Q: What is the target, and where is the site?

A: It is elongation factor 1-beta from a Thermoprotei archaeon. The site spans several strands and adjoining loops, mixing hydrophobic and charged side chains. Every structure and binding verdict here comes from computation, not experiment.

Q: The target sequence is: MSGGRVLVVVKVYPESPEVSIEDLIERIKSVLPQNISLEKSEIEEIGFGIKILRAYIVMPEEYEGGTSDIENKLLSTEGVSQIEIEYVTRLPS

The starting binder, a nanobody, is: EVQLVESGGGLVQAGESLRLSCAASGSISNFYFAGWYRQPPGKQREGVAAILRNGRKYYAESVKGRFAISKANAKNTVYLQMNSLRPEDTAVYYCKVLVRPLNYWGQGTQVTVSS

How do the candidates proceed?

A: Each edits the binder's parent sequence, the best so far. Numbering is sequential along each chain.

Q: Does changing phenylalanine 31 to leucine, tyrosine 32 to phenylalanine, phenylalanine 33 to leucine and leucine 98 to tyrosine improve or worsen binding?

A: It is predicted to worsen it, leaving no reliable pose. In the parent's CDR1, Tyr32 hydrogen-bonds to the backbone of target Pro14, which phenylalanine's side chain cannot do, and Phe33 covers target Ile46, Phe48 and Ile50. No edit can be blamed individually.

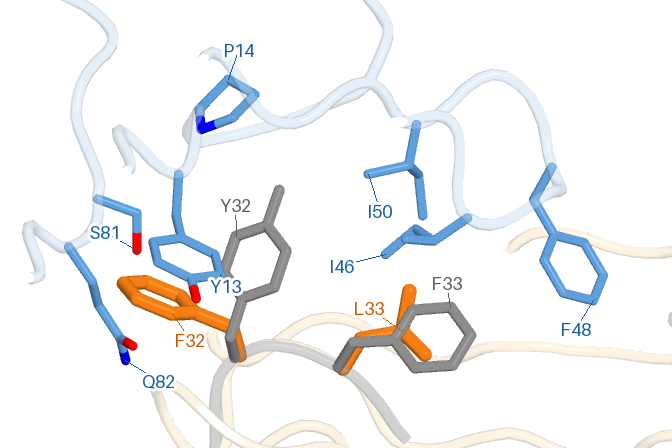
Tyrosine 32 to phenylalanine and phenylalanine 33 to leucine, overlaid near target Pro14 and Phe48, with old side chains gray, new ones orange and target residues blue. Throughout, dashed lines are the polar contacts of just the one model drawn; some don't hold up in repeat predictions, and the text doesn't count them.

Q: Would tyrosine 32 to phenylalanine with arginine 100 to tyrosine be worth keeping?

A: No, predicted binding declines, and the pose is uncertain. Tyr32 again loses its hydroxyl, while CDR3 loses an arginine lying against target Tyr13 and Gln82 through Glu84. Either could matter.

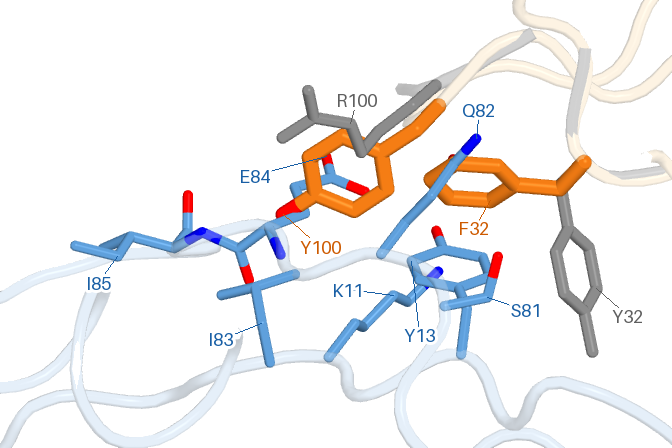
Tyrosine 32 to phenylalanine and arginine 100 to tyrosine, overlaid near target Tyr13 and Glu84.

Q: Is leucine 52 to threonine likely to be harmful?

A: Yes, it is predicted to be harmful, with no dependable pose. Leu52 in CDR2 rests on target Ile50, and the shorter, more polar threonine probably covers that hydrophobic surface poorly.

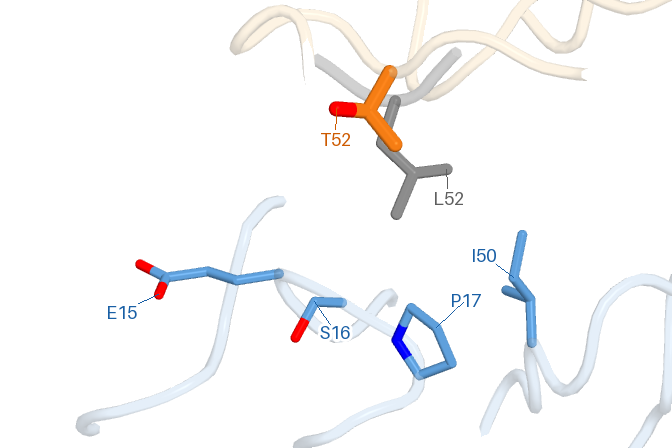
Leucine 52 to threonine, overlaid near target Ile50.

Q: After tyrosine 32 to methionine, leucine 52 to glutamine, tyrosine 58 to tryptophan and proline 101 to threonine, does the binder attach better?

A: No, it is expected to attach less well, and its placement is unresolved. All four original residues touch the target, so the cause is unclear, though losing Tyr32's hydrogen bond and making position 52 polar are plausible costs.

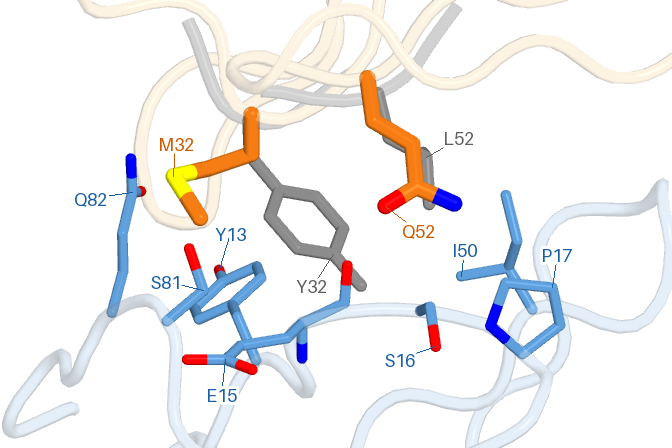
Tyrosine 32 to methionine and leucine 52 to glutamine, overlaid near target Tyr13 and Ile50.

Q: Does tyrosine 58 to leucine help or hurt?

A: It improves predicted binding and enters the parent sequence. Leucine keeps this CDR2 position's contacts with target Pro17 and Phe48 and adds Ile50, which the binder's Tyr32 releases. A branched aliphatic side chain seems to fit this hydrophobic patch better.

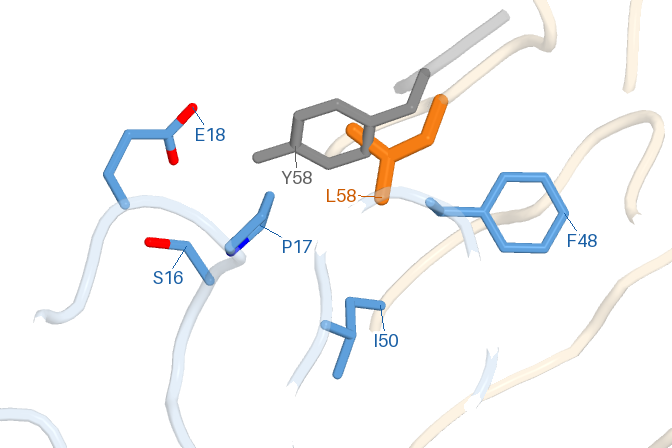
Tyrosine 58 to leucine beside target Pro17, Phe48 and Ile50.

Q: Would proline 101 to valine be worth adopting?

A: Yes, predicted binding improves greatly, and it is carried forward. Proline rests on target Glu84, whereas valine rests on Lys11. The binder's neighboring Arg100 gains a backbone hydrogen bond to target Tyr13 and a salt bridge with Glu84. Removing proline's ring may let CDR3 settle against the strands.

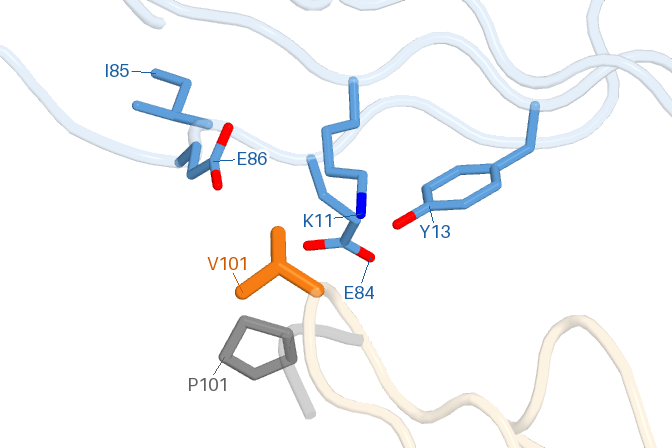
Proline 101 to valine near target Lys11 and Glu84, with the old binder overlaid on the new pose.

Q: Is leucine 98 to methionine likely to do harm?

A: No, it is predicted to be neutral, so the parent stays. Leu98 in CDR3 presses on target Tyr13, while methionine only grazes Tyr13, Ile46 and Ile52. The binder's Val101 loses its packing on target Lys11, but Arg53 and Arg100 gain contacts around target Gln82, perhaps compensating.

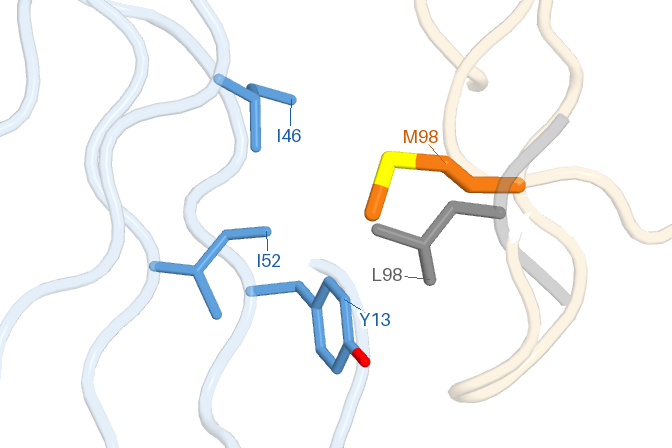
Leucine 98 to methionine near target Tyr13, Ile46 and Ile52.

Q: Does the binder attach better after leucine 98 to asparagine?

A: No, less well in the prediction. Asparagine hardly meets target Tyr13, although the binder's Arg53 gains contact with Gln82. A polar amide is probably a poor substitute for leucine against an aromatic ring.

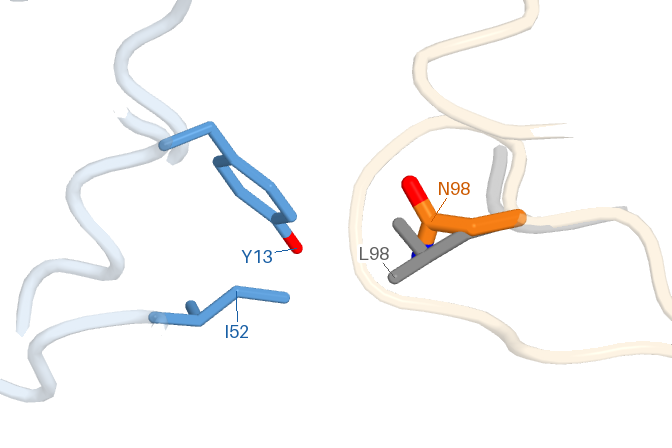
Leucine 98 to asparagine near target Tyr13.

Q: Do tyrosine 32 to histidine, alanine 50 to glycine, asparagine 54 to phenylalanine and leucine 58 to glycine improve or worsen binding?

A: Predicted binding is far worse, with no credible pose. The glycines remove side chains touching target Phe48, and phenylalanine cannot reproduce Asn54's hydrogen bond to the backbone of target Glu15. Tyr32's bond is also at risk, and these effects cannot be separated.

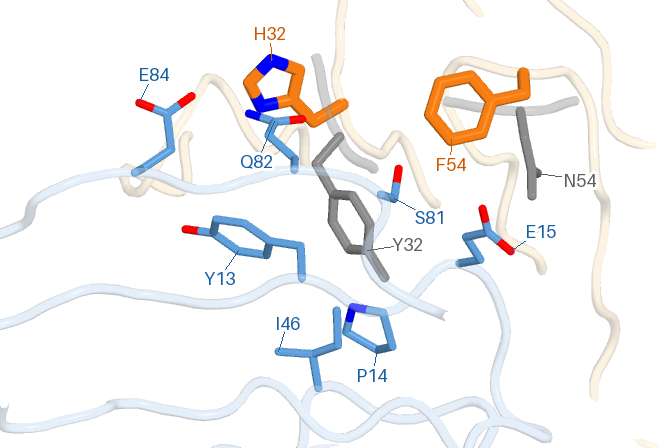
Tyrosine 32 to histidine and asparagine 54 to phenylalanine, overlaid near target Pro14 and Glu15.

Q: Would leucine 98 to valine be worth keeping?

A: No, computed binding declines. Valine only brushes target Tyr13, and new hydrogen bonds from the binder's Arg53 and Arg100 do not rescue it. Though hydrophobic, it is probably too short.

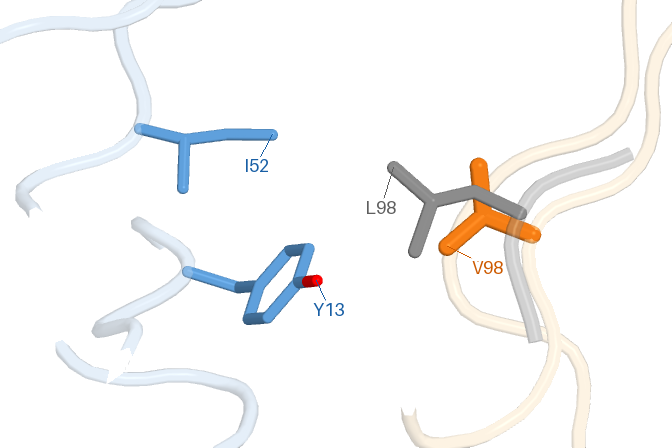
Leucine 98 to valine near target Tyr13.

Q: Is phenylalanine 31 to alanine with arginine 100 to glycine likely to be harmful?

A: No, the pair is predicted to help and joins the parent sequence. Phe31 only skims target Gln82, and alanine makes no lasting contact. Glycine gives up the salt bridge with target Glu84 but keeps the backbone hydrogen bond to Tyr13. The contacts do not explain the gain.

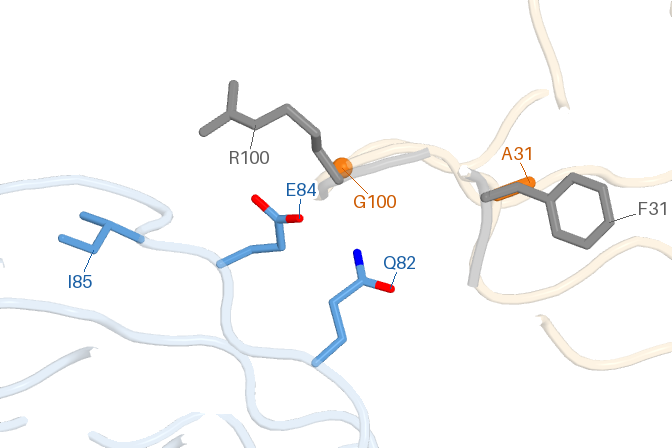
Arginine 100 to glycine and phenylalanine 31 to alanine near target Gln82 and Glu84.

Q: After tyrosine 32 to tryptophan, phenylalanine 33 to methionine, alanine 50 to threonine and glycine 100 to arginine, does it attach better?

A: No, it is expected to attach far less well, with no trustworthy pose. Arg100 is tolerated in earlier parents, so suspicion falls on the other edits, which reshape the surface meeting target Tyr13, Phe48 and Ile50.

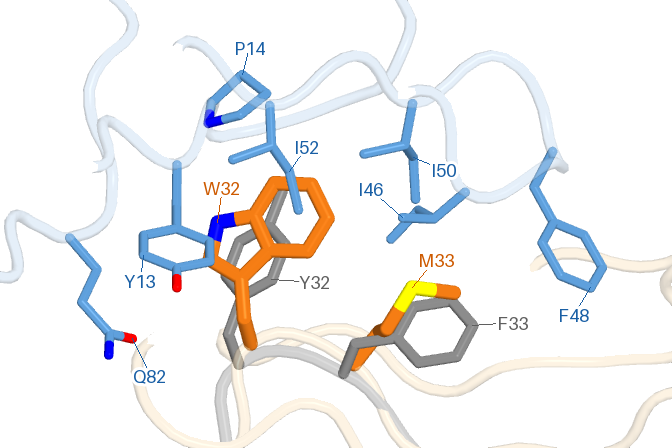
Tyrosine 32 to tryptophan and phenylalanine 33 to methionine, overlaid near target Tyr13 and Phe48.

Q: Does arginine 56 to lysine improve or worsen binding?

A: Neither; it looks neutral in the prediction and is not kept. This CDR2 position trades a salt bridge with target Glu18 for contact with Ser16, suggesting the bridge contributes little.

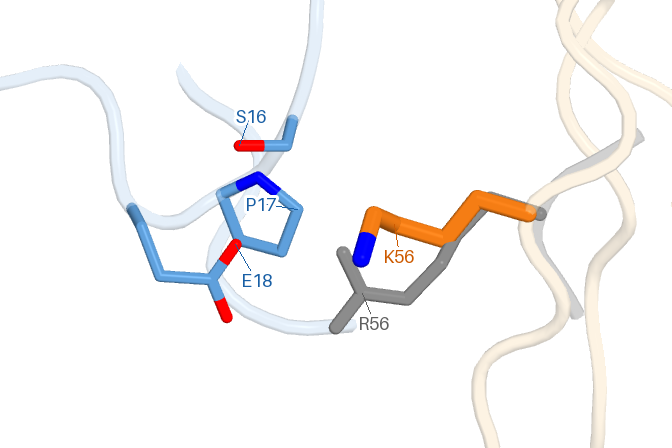
Arginine 56 to lysine near target Ser16 and Glu18.

Q: Would tyrosine 32 to serine, arginine 53 to asparagine, leucine 58 to phenylalanine and leucine 98 to valine be worth adopting?

A: No, predicted binding drops sharply, and no clear pose emerges. Serine lacks the ring that meets target Tyr13, Pro14 and Ile50, and Val98 is already unfavorable alone. Arg53's hydrogen bond to target Gln82 and Leu58's fit may also suffer.

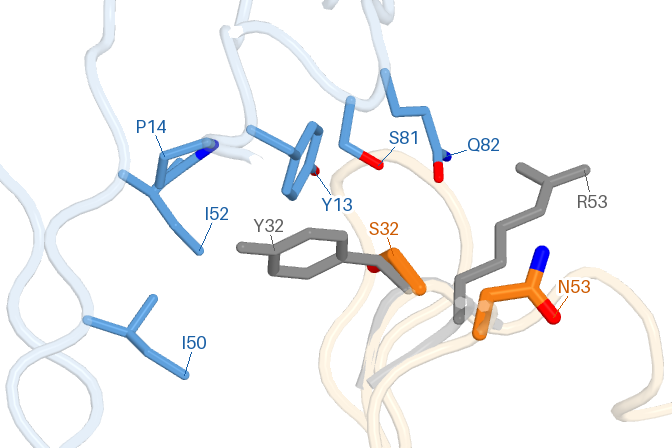
Tyrosine 32 to serine and arginine 53 to asparagine, overlaid near target Tyr13 and Gln82.

Q: Is asparagine 54 to aspartate with leucine 58 to valine likely to hurt?

A: Yes, it is predicted to be very harmful, leaving the pose in doubt. Aspartate lacks the amide donor and brings negative charge near target Glu15, while valine may fall short of Pro17, Phe48 and Ile50. Either or both could be responsible.

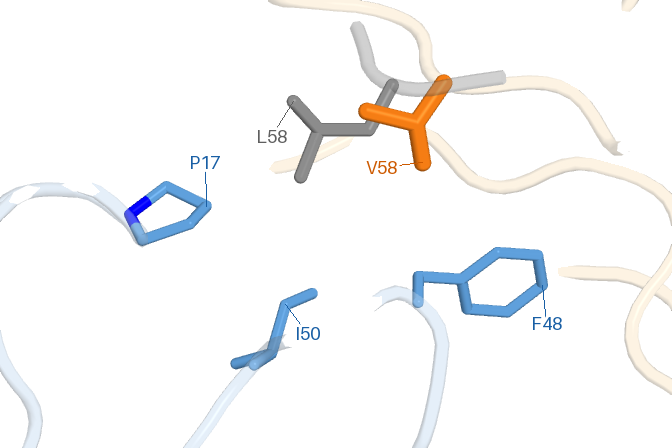
Leucine 58 to valine, overlaid near target Pro17, Phe48 and Ile50.

Q: Does it attach better after tyrosine 32 to tryptophan, phenylalanine 33 to leucine, arginine 56 to asparagine and valine 101 to glycine?

A: No, modelled attachment is far weaker. Tryptophan keeps Tyr32's contacts, but Leu33 loses target Phe48 and scarcely reaches Ile46 and Ile50. Asn56 loses target Glu18. Gly101 bonds to target Gln82, abandoning the parent valine's hold on Lys11, Glu84 and Glu86. The binder's Asn54 and Gly100 also lose hydrogen bonds, suggesting a widely loosened interface.

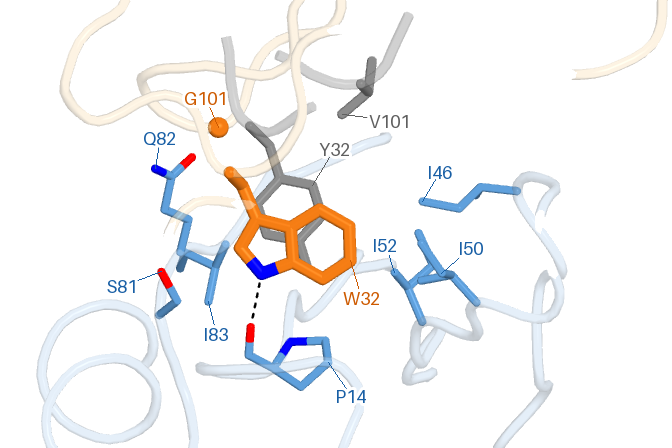
Tyrosine 32 to tryptophan and valine 101 to glycine near target Pro14 and Gln82.

Q: Do arginine 53 to leucine, arginine 56 to serine, leucine 98 to isoleucine and asparagine 103 to serine help or hurt?

A: Together they improve predicted binding and are kept. Isoleucine preserves the packing on target Tyr13, and the binder's Tyr32 gains contact with Ser81. Positions 53, 56 and 103 lose polar links to target Gln82, Glu18 and Glu44, respectively. Those links appear dispensable, but the source of the gain is unclear.

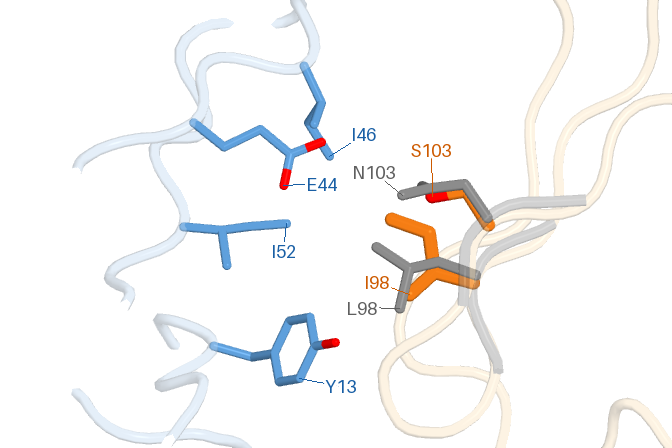
Leucine 98 to isoleucine and asparagine 103 to serine near target Tyr13 and Glu44.

Q: Which design is best overall?

A: That last candidate, predicted to bind far better than the start, with a confidently modelled interface. Its sequence is: EVQLVESGGGLVQAGESLRLSCAASGSISNAYFAGWYRQPPGKQREGVAAILLNGSKLYAESVKGRFAISKANAKNTVYLQMNSLRPEDTAVYYCKVIVGVLSYWGQGTQVTVSS

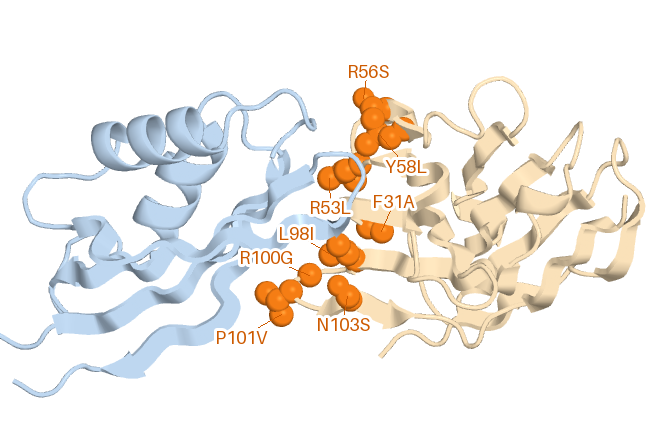
The final complex, with the target pale blue, the binder pale orange and side chains differing from the start as orange spheres.

Q: What does this target want from a binder?

A: The predictions favor hydrophobic cover for target Ile46, Phe48 and Ile50, supplied by Phe33, Ala50, Leu52, Leu58 and the unedited framework Tyr37. Target Tyr13 suits tyrosine at 32 and leucine or isoleucine at 98. Valine at 101 is the strongest single edit.

They also favor hydrogen bonds involving backbone atoms: binder Tyr32 to target Pro14, Tyr37 to Ile46, Asn54 to Glu15, Gly100 to Tyr13 and Val101 to Lys11. Salt bridges to target Glu18 and Glu84 appear optional.

They disfavor proline at 101 and short or polar side chains at 52 and 98. Every candidate replacing Tyr32, Phe33 or Asn54 fares worse, though always alongside other edits.